The nanobody covers a surface of the Rhodococcus Imm50 family immunity protein formed by a set of strands, chiefly those near the C-terminus, together with neighboring helical segments and loops. Every structure described here is a model, and every effect on binding is calculated rather than measured in an experiment.

Target sequence: MSWMDVLLDNRALRAVFGEVDPSLDDVDIHEVRLERDGGSLFLRLDLAEFPAVPPKKWVAQEANTVQIELELSSIHSLSIEGWGTERGARLGIQRNSNGLIELTCLNVPTITATGEWLSLRMMRAHKSLAR

Starting nanobody (VHH) sequence: QVQLQESGGGLVQAGGSLRLSCAASGHTGSILAMGWFRQAPGKEREFVGAISWSGGSTSYADSVKDRFTISRDNAKNTVYLEMNNLKPEDTAVYYCAALIVESMDDGVFKSSMYWGQGTQVTVSS

Folding the sequences together gives this model.
Amino acid sequence: MSWMDVLLDNRALRAVFGEVDPSLDDVDIHEVRLERDGGSLFLRLDLAEFPAVPPKKWVAQEANTVQIELELSSIHSLSIEGWGTERGARLGIQRNSNGLIELTCLNVPTITATGEWLSLRMMRAHKSLAR
Amino acid sequence: QVQLQESGGGLVQAGGSLRLSCAASGHTGSILAMGWFRQAPGKEREFVGAISWSGGSTSYADSVKDRFTISRDNAKNTVYLEMNNLKPEDTAVYYCAALIVESMDDGVFKSSMYWGQGTQVTVSS
Repeated sequence: MSWMDVLLDNRALRAVFGEVDPSLDDVDIHEVRLERDGGSLFLRLDLAEFPAVPPKKWVAQEANTVQIELELSSIHSLSIEGWGTERGARLGIQRNSNGLIELTCLNVPTITATGEWLSLRMMRAHKSLAR
Repeated sequence: QVQLQESGGGLVQAGGSLRLSCAASGHTGSILAMGWFRQAPGKEREFVGAISWSGGSTSYADSVKDRFTISRDNAKNTVYLEMNNLKPEDTAVYYCAALIVESMDDGVFKSSMYWGQGTQVTVSS
């Protein structure tokens, strides 16, 4: 039932977060990108949570924030409204009754999208001054 | 160097069948998924179908559902596209695509999409 179980491959996130599923209730979305070639939606975002036992490289960097990029592929439907500079989005990801992946953002931006596949494209850590 | 080697394209009459294959080599990271896209002259490249590598789940564009079948052979790093009941509208260059892990080390992850050179499929009426 975890959003991480919807991913094609969640091993990178599991290696960092273990059995804890990072919350999507308060993420900072930095980029929404649409690629017509293949019909993909990309979200680059900062997670609200940082792992309790971080990789040693992240400790050495004094990182406090995990950034990921997600790709929802083969979009069947898409609506985006309200793009702005607000932070703290509530992102929802689940399979619907038709077997499609439903991605919603209930804040700014407001996003509703359905697609066939969800993949992790990037994960790294950095030091955010807002934290 | 990651390489995707496509084969099986050609000319076929409407109603006929064709089987494409694409083998991946030269990769160091895990394959996450492989699939097929196509591009007809003057049109955008469009998704045809894909298969997840570990689970084997498939997805298809509506225009080819029930006529095309994607399968894989994990041991050969090869994806297949069986195309049946071909229509002139299926004429296109068919591209193999693969999503492959580039790095997965010490909290850093990146995956990339790789593309084959394409193989021409022509369906005559």

Numbering runs sequentially along each chain and follows no antibody scheme. In the starting model, binder CDR3 lies along the target strand spanning Leu120 to Met123 and reaches the helical target residues Ala12 and Lys57. CDR2 covers target Trp117, CDR1 rests on target Leu8 and Asp9, and framework Arg45 forms a salt bridge with target Asp37. Each mutant is compared with the parent sequence, meaning the best design up to that point. All mutations are in the binder.

The CDR3 mutations K110E and M113R are predicted to stabilize the complex. Met113 only grazes target Arg121, whereas Arg113 forms a salt bridge with target Glu71 and a hydrogen bond to target Ser40. Position 110 stays at the margin of target Arg121 and Met122, although a negative charge may suit the nearby arginine better than a positive one. Elsewhere, binder Val108 gains packing on target Lys57, and binder Phe109 loses it on target Met122. The new salt bridge is the likeliest source of the gain, but the mutations are not tested separately. Both enter the parent sequence.

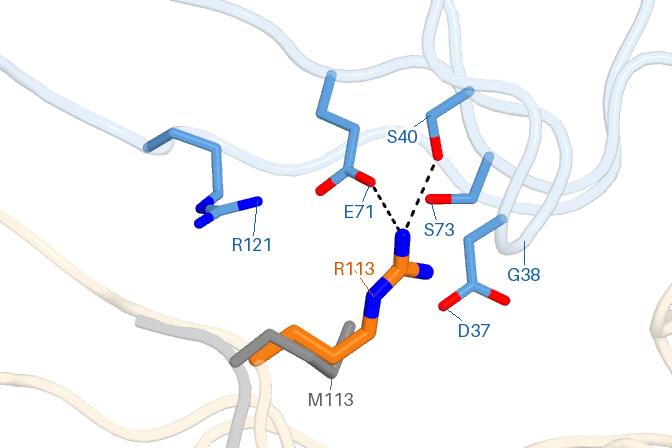
M113R near target Ser40, Glu71 and Arg121, with the old side chain in gray, the new one in orange and target residues in blue. In every panel, a dashed line is a polar contact in that particular model; the discussion ignores those that don't recur across predictions.

The mutant carrying G107I and F109Q, both in CDR3, ranks far worse. Phe109 packs against target Ala12, Leu120, Arg121 and Met123. Gln109 keeps the backbone hydrogen bond to Met123 but packs only on Ala12, and its polar amide is probably a poor substitute for a ring in this largely nonpolar site. Ile107 packs on target Pro55 and Trp58, which the glycine merely brushes. Neighboring contacts shift as well: binder Asp105 gains a salt bridge to target Lys57, while binder Asp106 loses its hydrogen bond to that residue's backbone. The parent sequence is retained.

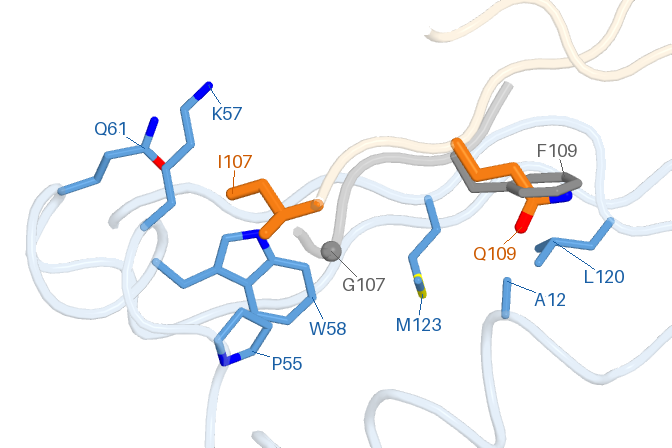
F109Q and G107I with target Ala12, Pro55, Trp58, Leu120 and Met123.

Combining S52R in CDR2 with D106T in CDR3 is predicted to be neutral. Arg52 preserves the serine's packing on target Trp117, adds packing on target Leu8, and hydrogen bonds to the backbone of target Leu7 and Leu8. Thr106 packs on target Pro55 but gives up the aspartate's packing on target Lys57 and its hydrogen bonds to the backbone of Lys56 and Lys57. A gain at one site may offset a loss at the other, or both may matter little. Neither mutation is kept.

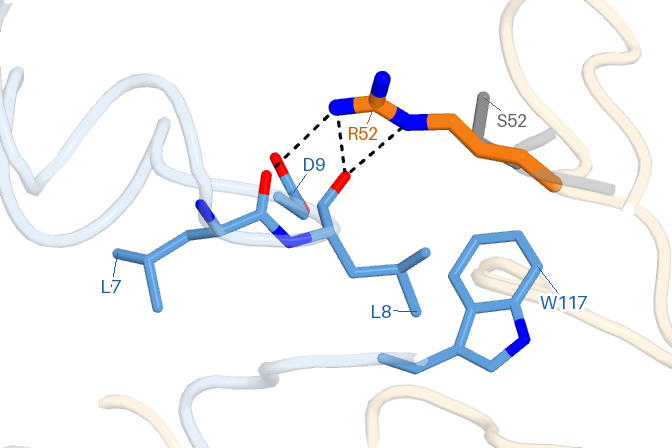
S52R beside target Leu7, Leu8, Asp9 and Trp117.

G107S with V108T, at adjacent CDR3 positions, is predicted to destabilize the complex. Ser107 packs on target Pro55, Lys57 and Trp58, and its backbone hydrogen bonds to Trp58. However, Val108 packing on Lys57 gives way to faint contact between Thr108 and target Met123 and Arg124, and binder Asp106 also loses its hold on Lys57. Even a small side chain at 107 may displace its neighbors, though the more polar residue at 108 could also contribute. The parent sequence stands.

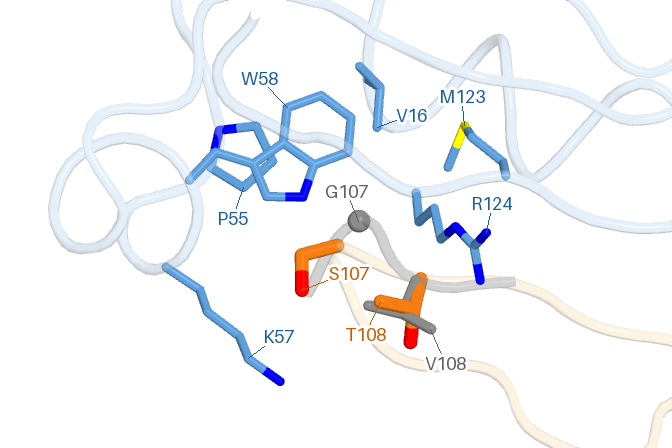
G107S and V108T among target Pro55, Lys57, Trp58, Met123 and Arg124.

Pairing L32R in CDR1 with F109V in CDR3 is predicted to be strongly deleterious. The mutant cannot be placed reliably on the target, so its contacts are unknown. In the parent sequence, Leu32 packs on target Asp9, and Phe109 reaches from target Ala12 to the strand bearing Leu120 and Met123. Valine is hydrophobic but may be too short to span this site. A contribution from Arg32 cannot be excluded, and both mutations are discarded.

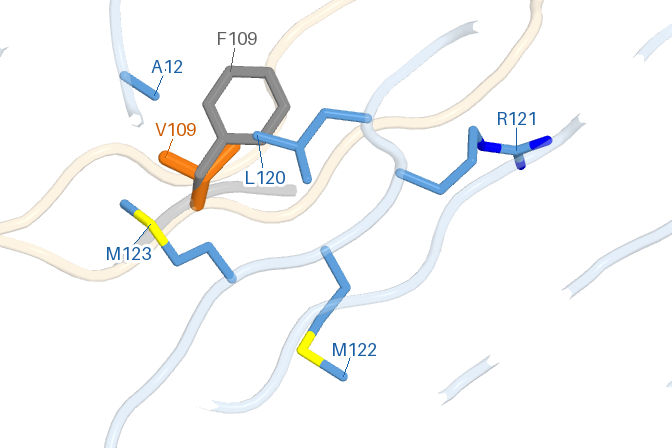
F109V with target Ala12 and the segment from Leu120 to Met123.

A mutant with S57R in CDR2 and S112E in CDR3 ranks better. Both serines make only glancing contact with the target. Glu112 forms a salt bridge with target Arg121, and the long Arg57 side chain packs on target Trp117, although it also approaches the like charge of target Arg95. Binder Ser59 switches its hydrogen bond from target Glu116 to Trp117, and binder Val108 no longer packs on target Lys57. The added charge pairing and tryptophan coverage apparently outweigh any repulsion. This mutant becomes the parent sequence.

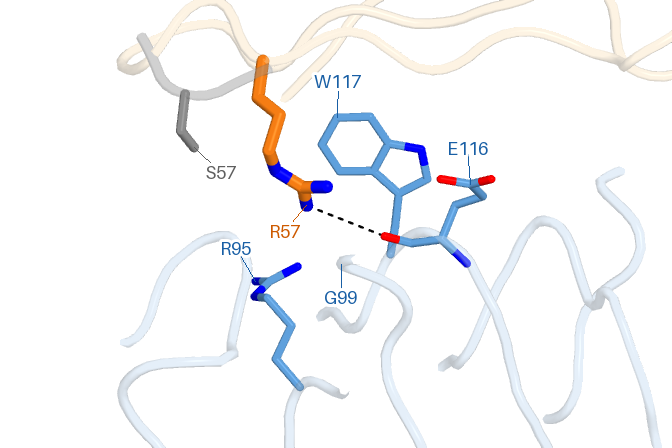
S57R near target Arg95, Glu116 and Trp117.

L32G in CDR1 and D106Y in CDR3 together are predicted to destabilize the complex substantially. Glycine removes the leucine's packing on target Asp9. Tyr106 has only a slight contact with target Trp58, in place of the aspartate's packing and hydrogen bond at target Lys57. Binder Ser52 and Arg57 also stop packing on target Trp117, while framework Phe37 starts to, suggesting a shifted pose. Since each mutated site loses contact, either could be responsible. Neither change is adopted.

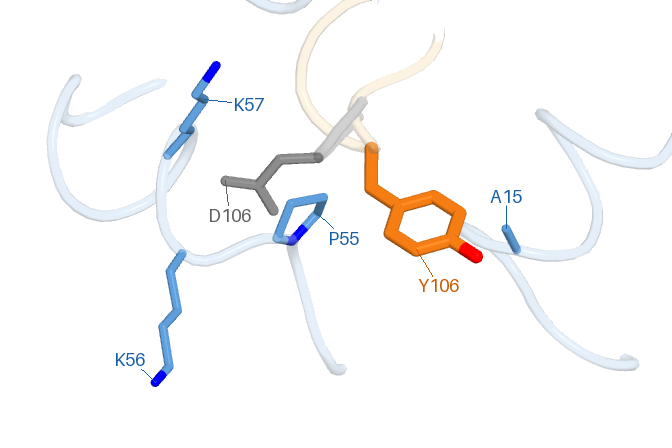
D106Y near target Pro55, Lys56 and Lys57.

The CDR3 pair G107L and R113E also ranks far worse, and the prediction yields no trustworthy arrangement of the two proteins. Arg113 forms a salt bridge with target Glu71 in the parent sequence, so a glutamate here would be expected to turn attraction into repulsion. Leu107 adds bulk where glycine sits near target Val16, Pro55 and Trp58. Both explanations are inferred from the parent sequence, which remains in place.

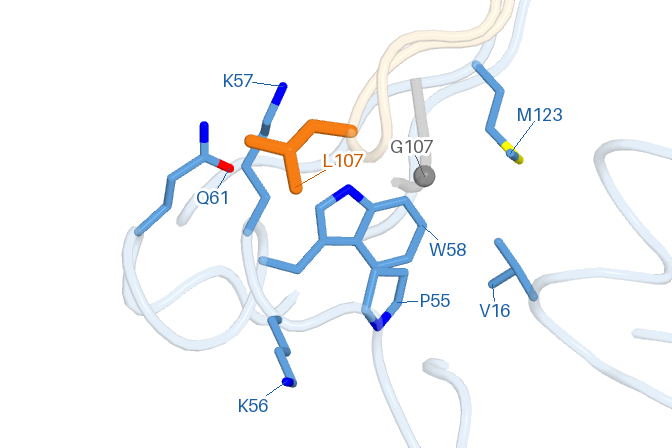
G107L laid onto the pose of the parent sequence, with target Val16, Pro55, Lys57, Trp58 and Met123.

Introducing M104L and S111W into CDR3 is predicted to be highly deleterious. Met104 packs on target Arg11 and Ala12, but the shorter, branched leucine finds no consistent contact. Trp111 retains the serine's hydrogen bonds with target Leu120 and Arg121 and adds packing on both, as well as on target Glu71 and Ser119. Meanwhile, binder Leu99 loses its packing on Arg121, and binder Ser59 its hydrogen bond to target Trp117. The indole may crowd the strand interface, the methionine's contacts may be important, or both. The mutant is set aside.

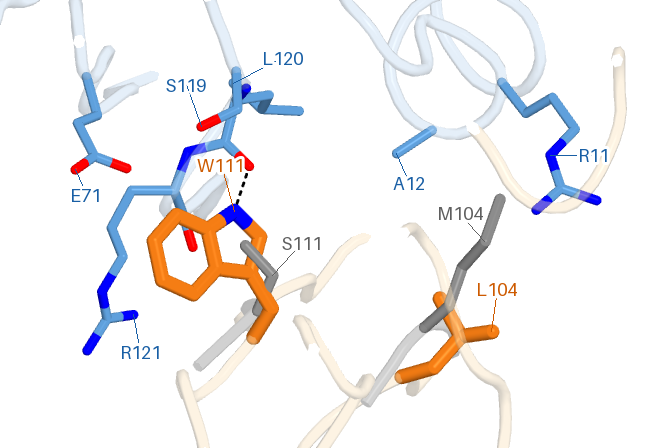
S111W and M104L with target Arg11, Ala12, Glu71, Leu120 and Arg121.

A large destabilization is predicted for L99R with F109L, both in CDR3. Arg99 trades the leucine's packing on target Arg121 for a salt bridge to target Glu71 and a hydrogen bond and packing with target Ser119. Leu109 still meets target Ala12 and Leu120 and keeps the backbone hydrogen bond to Met123, but no longer packs on Arg121 or Met123. Binder Ser111 also loses a hydrogen bond to Arg121. The new polar contacts seem unable to repay the loss around this arginine, and the result suggests that hydrophobicity alone is insufficient at 109. The parent sequence is unchanged.

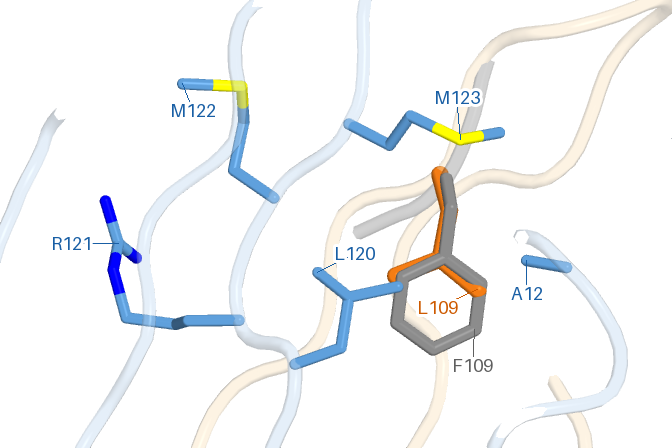
F109L with target Ala12, Leu120, Arg121 and Met123.

The CDR3 mutations D106Q and V108L are predicted to be beneficial. Gln106 keeps the aspartate's packing on target Lys57 but not the hydrogen bond to its backbone. Leu108, like the valine before it, is peripheral, lying near target Trp58, Met123 and Arg124. Farther away, framework Arg45 gains a backbone hydrogen bond with target Gly38, while framework Glu44 approaches the like-charged target Asp37. The local contacts do not readily explain the improvement. Both mutations join the parent sequence.

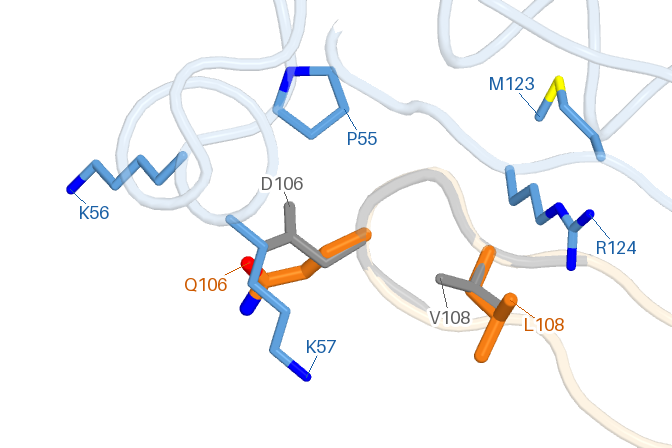
D106Q and V108L near target Pro55, Lys57, Met123 and Arg124.

With G107F and L108A in CDR3, the design ranks much worse. Phe107 packs on target Pro55 and Lys57, while Ala108 keeps just a faint contact with target Met123. Binder Asp105 loses its salt bridge to Lys57, binder Arg57 its packing on target Trp117, and binder Arg45 its backbone hydrogen bond with target Gly38. These scattered losses suggest that the ring is accommodated by moving the binder, although shortening residue 108 may play a part. The mutations are not carried forward.

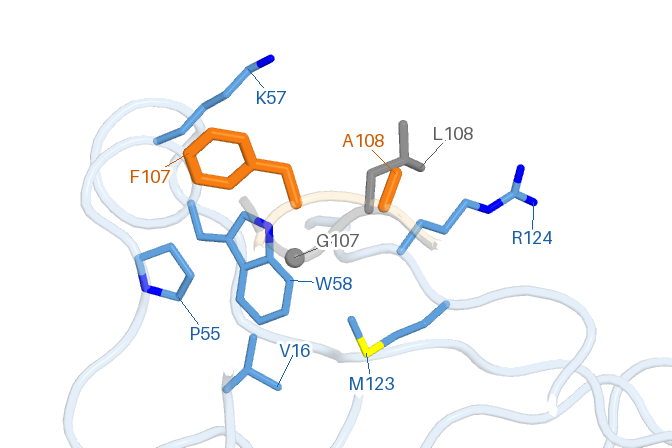
G107F and L108A with target Pro55, Lys57, Trp58 and Met123.

G107P together with E110D, again in CDR3, is predicted to be markedly deleterious. Asp110 keeps the glutamate's charge and its marginal contact with target Arg121 and Met122. Pro107 packs on target Pro55, Lys57 and Trp58, yet binder Met104 loses contact with target Ala12, and the backbone hydrogen bond between binder Arg45 and target Gly38 disappears. Proline is the more plausible cause, since it both fills space and restricts the backbone where glycine allows the most freedom. The parent sequence is kept.

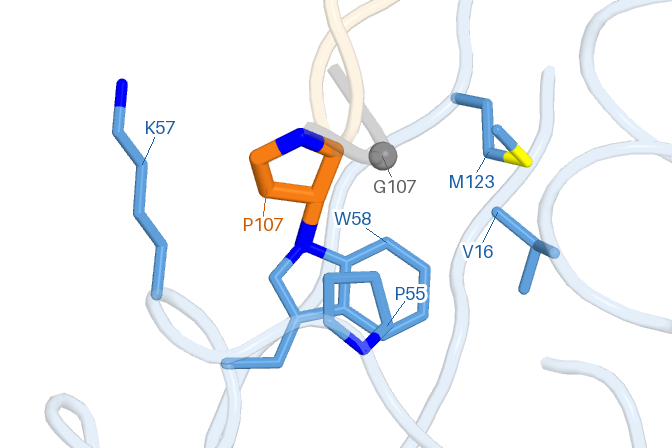
G107P among target Val16, Pro55, Lys57, Trp58 and Met123.

The combination of L32F in CDR1 and S52D in CDR2 ranks far below the parent sequence. Phe32 packs on target Asp9, as leucine does. Asp52 loses the serine's packing on target Trp117 and only skims target Leu8, and binder Arg45 again loses its backbone hydrogen bond with target Gly38. A carboxylate may be unwelcome between these hydrophobic residues and near target Asp9, whereas arginine at 52 is compatible with a neutral outcome. The larger ring at 32 could also carry a cost. Both mutations are dropped.

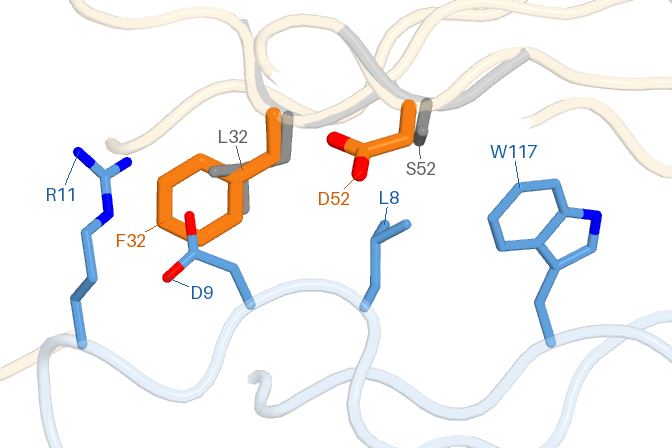
L32F and S52D with target Leu8, Asp9, Arg11 and Trp117.

S52A in CDR2 with G107F in CDR3 is predicted to destabilize the complex greatly. Ala52 preserves the packing on target Trp117. Phe107 packs on target Pro55, Lys57 and Trp58, with a hydrogen bond from its backbone to Trp58, but binder Gln106 loses contact with Lys57, and binder Arg45 loses its bond to target Gly38. Because the change at 52 is mild and Phe107 fares poorly with a different partner too, the phenylalanine is the likelier cause. The parent sequence is not replaced.

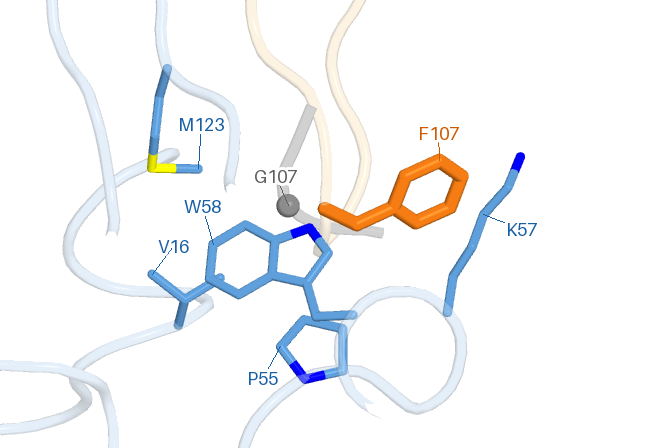
G107F with target Val16, Pro55, Lys57, Trp58 and Met123.

The best design overall carries S57R, D106Q, V108L, K110E, S112E and M113R. It ranks far better than the starting nanobody, and its interface is predicted with confidence.

Final nanobody sequence: QVQLQESGGGLVQAGGSLRLSCAASGHTGSILAMGWFRQAPGKEREFVGAISWSGGRTSYADSVKDRFTISRDNAKNTVYLEMNNLKPEDTAVYYCAALIVESMDQGLFESERYWGQGTQVTVSS

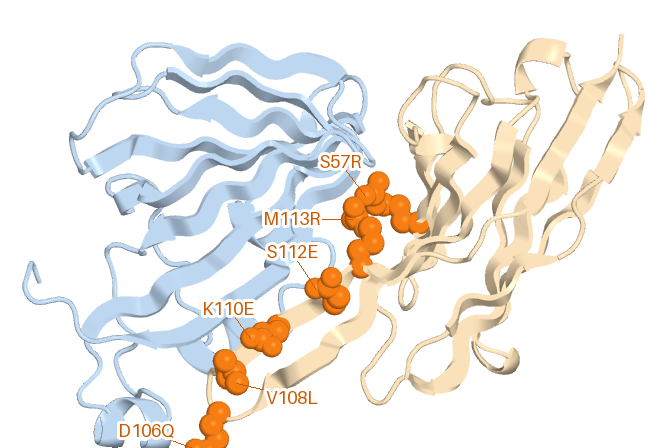
The whole final complex, with the target in pale blue, the binder in pale orange and the side chains that differ from the start as orange spheres.

Because the mutations come in pairs, preferences at single positions remain inferences. The predictions favor a CDR3 that pairs its backbone with the target strand through binder Phe109 and Ser111, with the Phe109 ring lying against target Ala12, Leu120 and Arg121. Around this core they favor complementary charges: binder Glu112 for target Arg121, binder Arg113 for target Glu71, binder Asp105 for target Lys57, and binder Arg45 for target Asp37. Target Trp117 is best kept covered by binder Ala50, Ser52, Arg57 and Ser59, together with framework Phe47. The favored design also retains nonpolar side chains at binder Leu32, Leu99 and Met104, which pack on target Asp9, Arg121, and Arg11 and Ala12, respectively.

The predictions disfavor smaller or polar replacements for binder Phe109, a bulky residue at 111, and acidic residues at 52 or 113. Binder positions 106 and 108 allow some variation, with glutamine and leucine the best pair tested. Position 107 is best left as glycine: every mutant that replaces it ranks worse, even when the new side chain adds contacts with the target.